Designing a minibinder for the excinuclease UvrABC ATPase subunit from Flavobacterium

Target sequence: MVELIDFLQGRRISILTPKLKSFSGDLKKVSQEIEDYGFFKLRINGKMIDVDQINTIKTNSNFVFDIDVVIDRLTLNKDNNIISQFLKSLSIALRHGDGSKIVVFLDFDTKEEFRFQMSEDILKNIQL

Starting binder: QKSNGAPVKVEIVMKKPLDKEDAKKLLKQLKKLIDEVRKSGKPKSHVFKSKKGYEVYFRVSLRN

This is the structural model for those sequences.
Amino acid sequence: MVELIDFLQGRRISILTPKLKSFSGDLKKVSQEIEDYGFFKLRINGKMIDVDQINTIKTNSNFVFDIDVVIDRLTLNKDNNIISQFLKSLSIALRHGDGSKIVVFLDFDTKEEFRFQMSEDILKNIQL
Amino acid sequence: QKSNGAPVKVEIVMKKPLDKEDAKKLLKQLKKLIDEVRKSGKPKSHVFKSKKGYEVYFRVSLRN
Repeated sequence: MVELIDFLQGRRISILTPKLKSFSGDLKKVSQEIEDYGFFKLRINGKMIDVDQINTIKTNSNFVFDIDVVIDRLTLNKDNNIISQFLKSLSIALRHGDGSKIVVFLDFDTKEEFRFQMSEDILKNIQL
Repeated sequence: QKSNGAPVKVEIVMKKPLDKEDAKKLLKQLKKLIDEVRKSGKPKSHVFKSKKGYEVYFRVSLRN
């Protein structure tokens, strides 16, 4: 875990997890469900949207959506409080995803994306 | 030199935990692969084998 923190250190990152892929249902219902869990930002087809602005998304029967939930945003460093926040957010991301066990780190400044697919054994180590 | 400024997408599949030494080796190999993709512009994949024989799969591509 320290090695991942060193790799990402200094980056302003968003932590995301995939929630729905190729979704064609009711975006308002999904957005409300996510907001009920306490999250307020989504990434829909690569675009960051506040949950209260879901109505601005154009829909018709031909549109499908990849929906990621934004779990947290932070500038990663070796401060103990930031490391604690980072580890908590990883645990939350793995719990609230679509079961694929994917956590995404998106660098706000460079737009680089780092996608980790993790096993249950790795998840147990993060929760310690 | 067109290695700077091009964003990458990195995908990593880990099935088992790695110890610190293997994690350092994996990240060193990842940094090398990122540099190679930035220079070539072509997607590349790699398999890291841990000391215990576990495999970690990673793929790097330029982000659109």

All structures and binding effects described here are computed predictions, not experimental measurements.

1. What does V8K/L27Y do to the starting design? V8, on the binder's first strand, lies against target E112 and pairs its backbone with E113, while L27, on the binder's first helix, rests on target E3 and F7. The variant is expected to be a much weaker binder, so the start remains the working design. No reliable pose emerges. Both substitutions add polar groups at greasy positions, which may be costly.

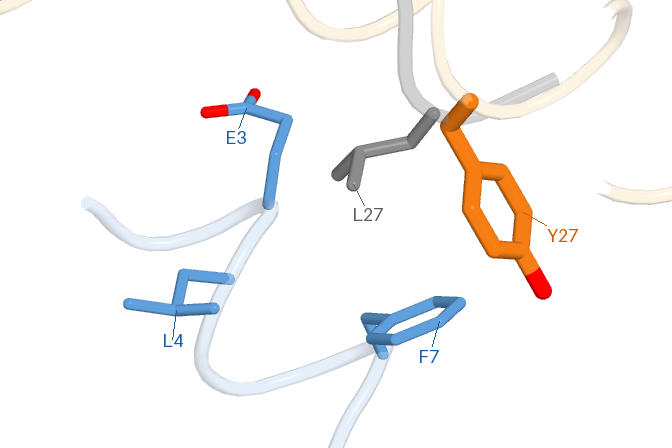
L27Y overlaid on the earlier pose near target E3, L4 and F7, with the old side chain gray, the new one orange and target residues blue. Only one of the repeated predictions is pictured each time, with dashes for its possible hydrogen bonds; the description keeps to bonds found in a majority of the models.

2. How does E11L/M14L fare? On the binder's strand, E11 leans on target R115, and M14 touches target I122 while making backbone hydrogen bonds to Q117 and S119. The pair is predicted to weaken binding and is dropped. The binder cannot be placed with confidence, leaving the cause unclear, though leucine generally suits strands less well than valine or isoleucine.

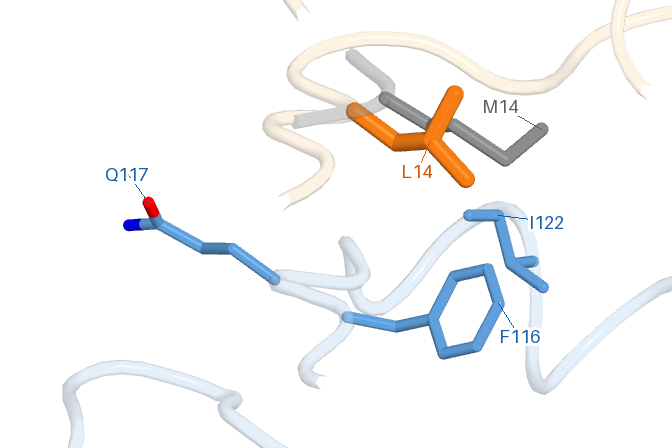
M14L beside target F116, Q117 and I122.

3. What comes of I12V/A23E? Binder I12 covers target F116 and pairs its backbone with R115 and Q117, and A23, in the helix, touches target E3. This variant is expected to enhance affinity and becomes the working design. V12 keeps the isoleucine's contacts. E23 stays against E3 and adds a hydrogen bond to the backbone of target M1, a plausible source of the gain, although neither substitution is tested alone.

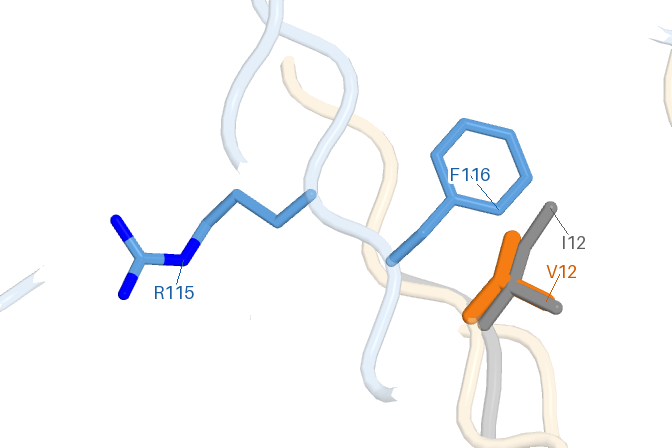
I12V with target R115 and F116.

4. What happens with M14R/E23R? Binder M14 contacts target I122 and the Q117 backbone, and E23 reaches target M1 and E3. The predicted effect is strongly negative, and the working design stands. The pose becomes uncertain. A charged arginine probably fits poorly beside the hydrocarbon of I122, and arginine at 23 cannot accept hydrogen bonds through its side chain as glutamate can.

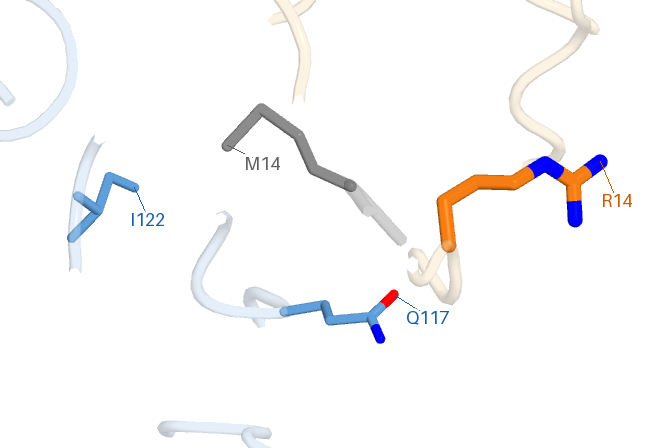
M14R near target Q117 and I122.

5. Does E11D/V12I/P17A make a difference? The binder's E11 and V12 lie against target R115 and F116 respectively, and P17, in the loop after the strand, meets target D121, I122 and N125. Predicted binding is about the same, so nothing is carried forward. D11 and I12 keep their predecessors' contacts, while the smaller A17 loses D121 but retains I122 and N125. Position 12 appears to accept either branched side chain.

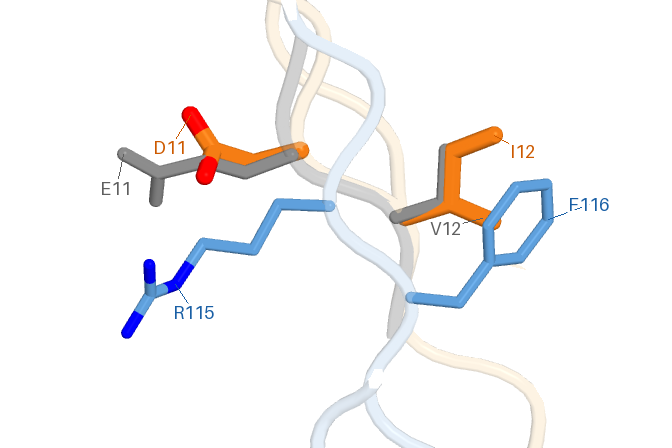
V12I and E11D with target R115 and F116.

6. What about two tyrosines, E11Y/K24Y? Binder E11 rests on target R115, and K24, in the helix, on target E3. Affinity is expected to stay much as it is, and the working design is retained. Both rings keep those contacts, and Y11 adds a hydrogen bond to target Q117. Elsewhere, binder E23 settles against target M1, and binder K9 is no longer close to the like-charged R115. These apparently useful changes do not explain the flat result.

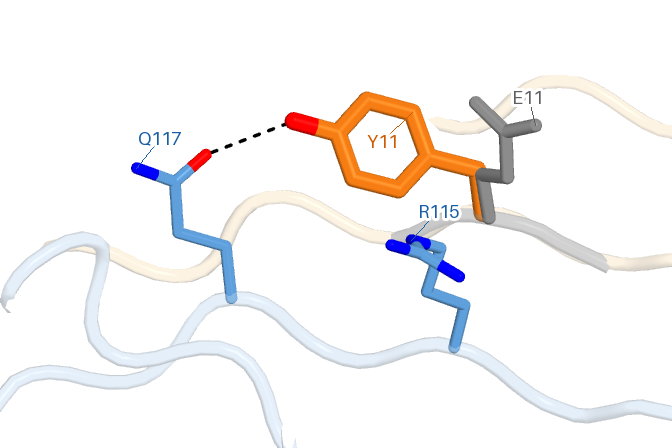
E11Y alongside target R115 and Q117.

7. How does the loop respond to K16M/P17K? Binder K16 only grazes target I122 in the working design, whereas P17 sits against D121, I122 and N125. The substitutions are expected to hurt binding badly and are discarded. There is no dependable pose to inspect. Because alanine at 17 was tolerated in variant 5, losing proline is an unlikely explanation by itself; the long, charged lysine or the change at 16 may be responsible.

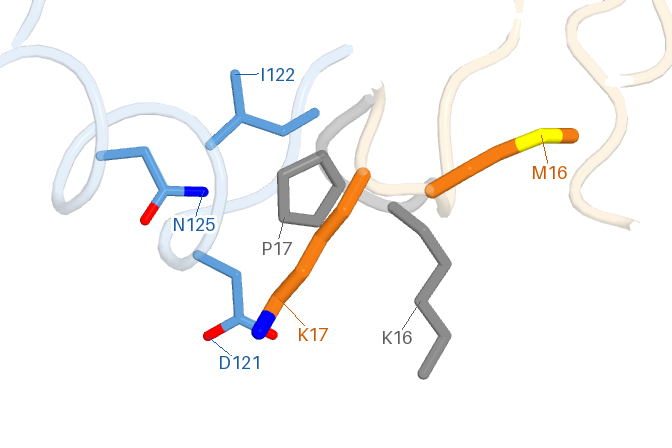
P17K and K16M superimposed on the earlier pose, with target D121, I122 and N125.

8. What is the effect of V10T/R38Y? Binder V10 lies against target F114 and makes backbone hydrogen bonds to E113 and R115, while R38, in the helix, forms a salt bridge with target E112. The variant is predicted to weaken binding greatly and is set aside. Its placement on the target is unresolved. Threonine brings a hydroxyl to a hydrophobic contact and tyrosine cannot form the salt bridge, so either could contribute.

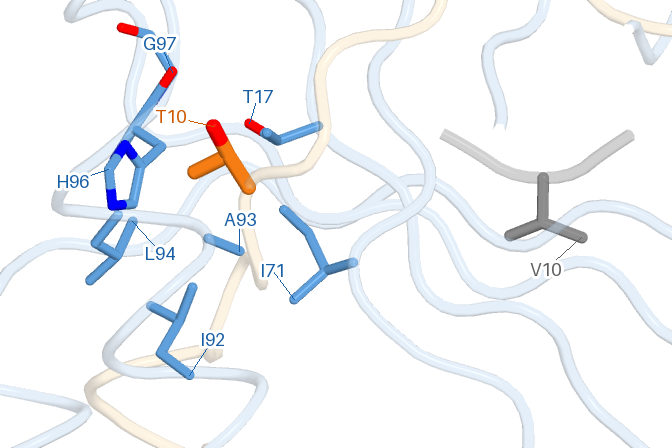
V10T overlaid on the earlier pose, with target residues including I71, I92, L94 and H96.

9. Where does M14I/E23Q lead? Binder M14 touches target I122, and E23 contacts target E3 and the M1 backbone. The predicted effect is positive, and this variant becomes the working design. I14 keeps the backbone bond to target Q117 and now lies against M118. Q23 gives up the M1 bond here, but touches target I126 as well as E3. Isoleucine may steady the strand, and glutamine removes a negative charge beside E3; their shares cannot be separated.

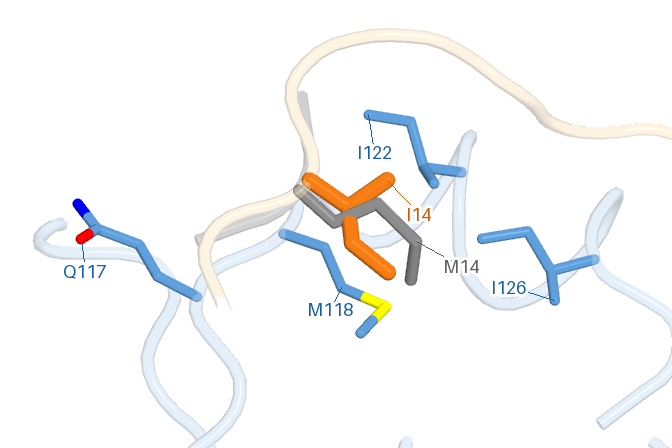
M14I among target Q117, M118, I122 and I126.

10. What follows from K9Q/E11V/L18N? On the binder's strand, K9 is near the like-charged target R115 and E11 rests against it; in the loop, L18 brushes target I126. The result is expected to be a far weaker binder, so the working design is unchanged. No convincing pose is found. Removing a repulsion at 9 sounds useful, but replacing the greasy L18 with asparagine might unsettle the loop. The contacts do not decide the matter.

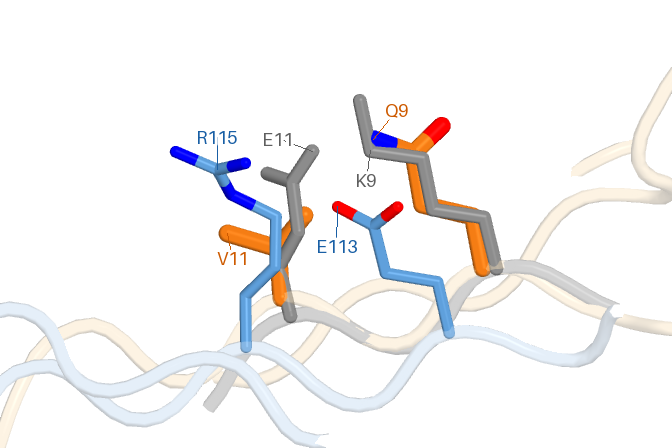
K9Q and E11V placed on the earlier pose beside target E113 and R115.

11. What does P7I/V8Y/K9A do at the start of the strand? Binder P7 lies against target K111 and E112, V8 contacts E112 and the E113 backbone, and K9 is near R115. The trio is expected to reduce affinity sharply and is not kept. The binding arrangement is uncertain. Losing the rigid proline and adding a bulky ring could disturb the entry into the strand pairing.

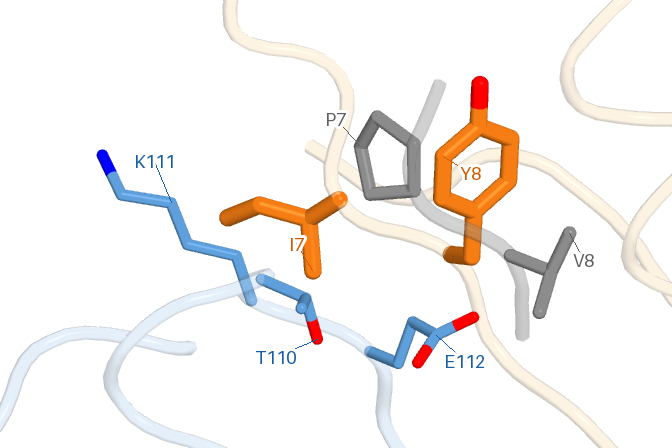
V8Y and P7I near target T110, K111 and E112.

12. How do three aromatics, V8W/L18F/K31F, perform? Binder V8 sits against target E112, L18 makes slight contact with target I126, and K31, in the helix, lies along target F7. They are expected to hurt binding severely, and the working design stays. The complex cannot be modelled reliably. Crowding is a possible reason, but it cannot be traced to any one ring.

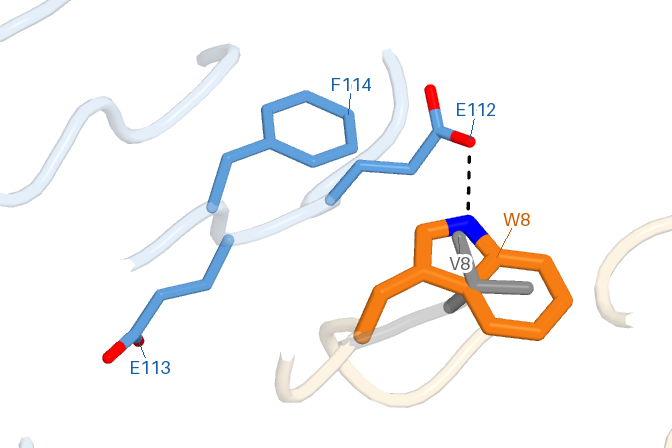
V8W beside target E112, E113 and F114.

13. Does A6L/L18M matter? Both are binder loop positions at the fringe of the interface, with A6 skimming target E112 and L18 skimming target I126. The predicted effect is negative, and the variant is dropped. L6 gains no firmer hold, and M18 has no consistent contact with the target. Such small differences explain little, though L18 may help shape the binder itself.

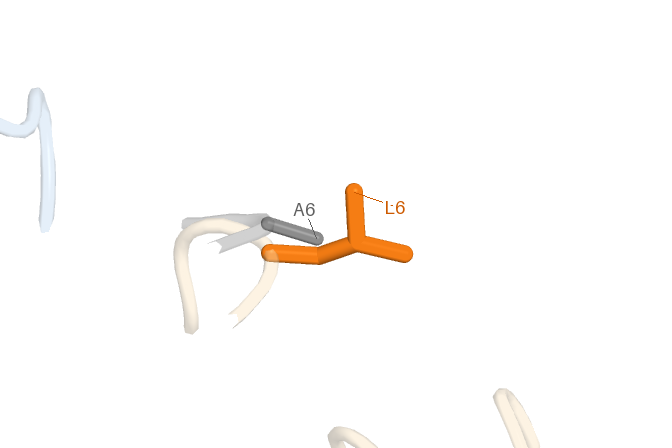
A6L, with no target residue close enough to be drawn.

14. What results from L27F/K31R/R63K? In the binder's helix, L27 touches target E3 and F7, and K31 touches F7. Near the binder's end, R63 forms a salt bridge with target E113 and a hydrogen bond to the K111 backbone, close to the like-charged R43. The variant is predicted to strengthen binding greatly and becomes the working design. R31 and K63 preserve the earlier contacts, while F27 extends to target L4 and F116. Binder P7 loses K111, and K9 is no longer close to R115. The ring filling a hydrophobic patch between the target's helix and strand is the likeliest reason, though it is not isolated.

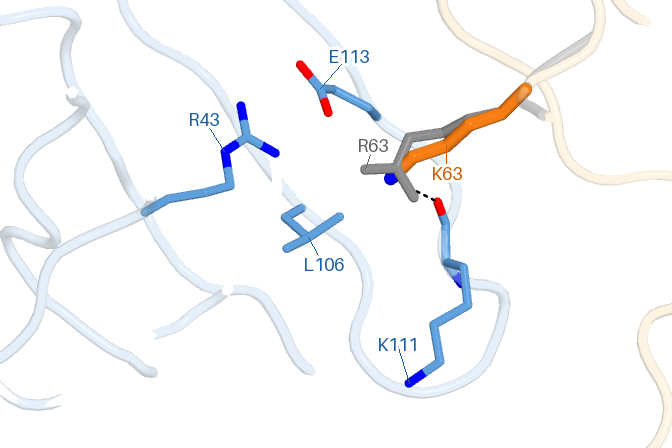
R63K with target R43, L106, K111 and E113.

15. What do the glutamates of Q1E/K9E/R38E do? Binder Q1 has no lasting target contact, K9 grazes target E113, and R38 forms a salt bridge with target E112 near the like-charged R11. This variant is expected to be a weaker binder and is not adopted. E1 stays clear of the target, but E9 now faces E113 and E38 faces E112, acid against acid. Binder P7 regains K111, and E11 loses R115. Repulsion and the missing salt bridge probably account for the decline.

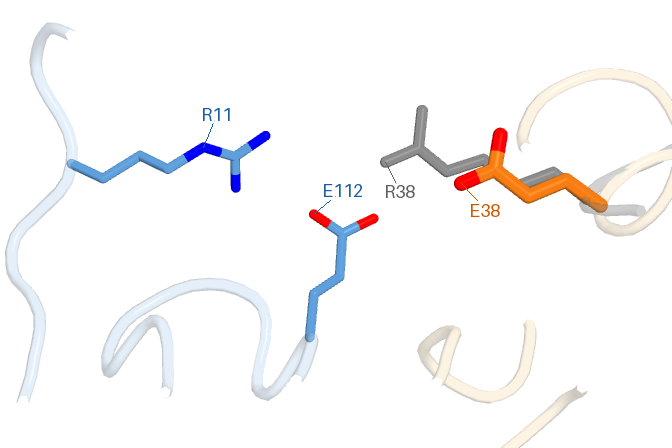
R38E near target R11 and E112.

16. How does V8Y/K9R/F27W compare? Binder V8 rests on target E112, K9 lightly touches E113, and F27 meets E3, L4, F7 and F116. The substitutions are expected to reduce affinity substantially and are left out. Even so, Y8 adds a hydrogen bond to target E112 and contact with F114, R9 forms a salt bridge with E113, and W27 keeps the phenylalanine's partners. Along the binder's helix, however, Q23 and K24 lose target E3 and L30 loses F7, while Q23 shifts toward N125 and I126. The larger rings may push the helix out of place.

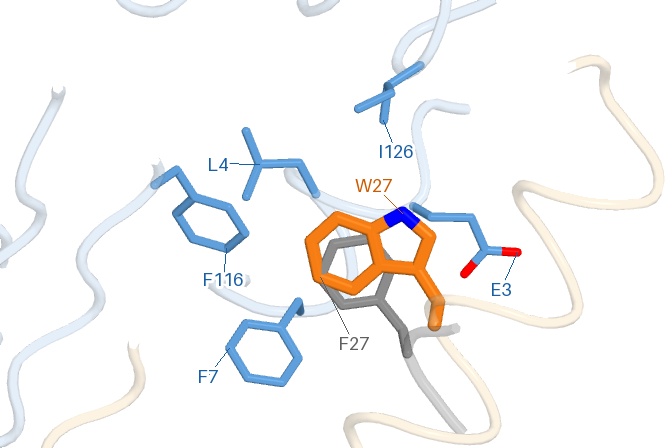
F27W among target E3, L4, F7, F116 and I126.

The best design overall is variant 14, which carries I12V/M14I/A23Q/L27F/K31R/R63K relative to the start. It has a confidently modelled interface and is expected to be a much stronger binder.

Final sequence: QKSNGAPVKVEVVIKKPLDKEDQKKLFKQLRKLIDEVRKSGKPKSHVFKSKKGYEVYFRVSLKN

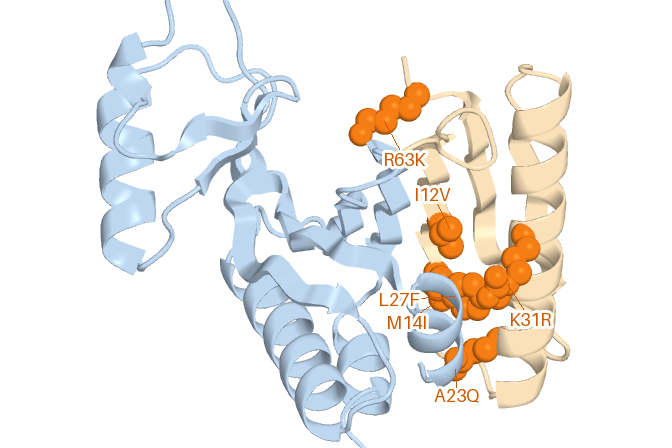
The final complex, with the target pale blue, the binder pale orange and side chains that differ from the start as orange spheres.

For this target, the predictions favor a binder strand that pairs its backbone with target E113, R115 and Q117. Compact, branched hydrophobic side chains suit that strand: valine at 8 and 10, valine or isoleucine at 12 over target F116, and isoleucine at 14 near target M118 and I122. Binder position 11 is more permissive, and 17 accepts proline or alanine.

On the binder's helix, the predictions favor phenylalanine at 27 against target L4, F7 and F116, with L30, R31 and I34 also covering F7, and glutamine at 23 beside target E3. Positive side chains at binder 38 and 63 complement target E112 and E113.

They disfavor acids facing those glutamates, and variants that put a large residue at binder position 8, replace L18, or put tyrosine or tryptophan at 27. Each of these changes came with others, so the warnings apply most firmly to the combinations tried.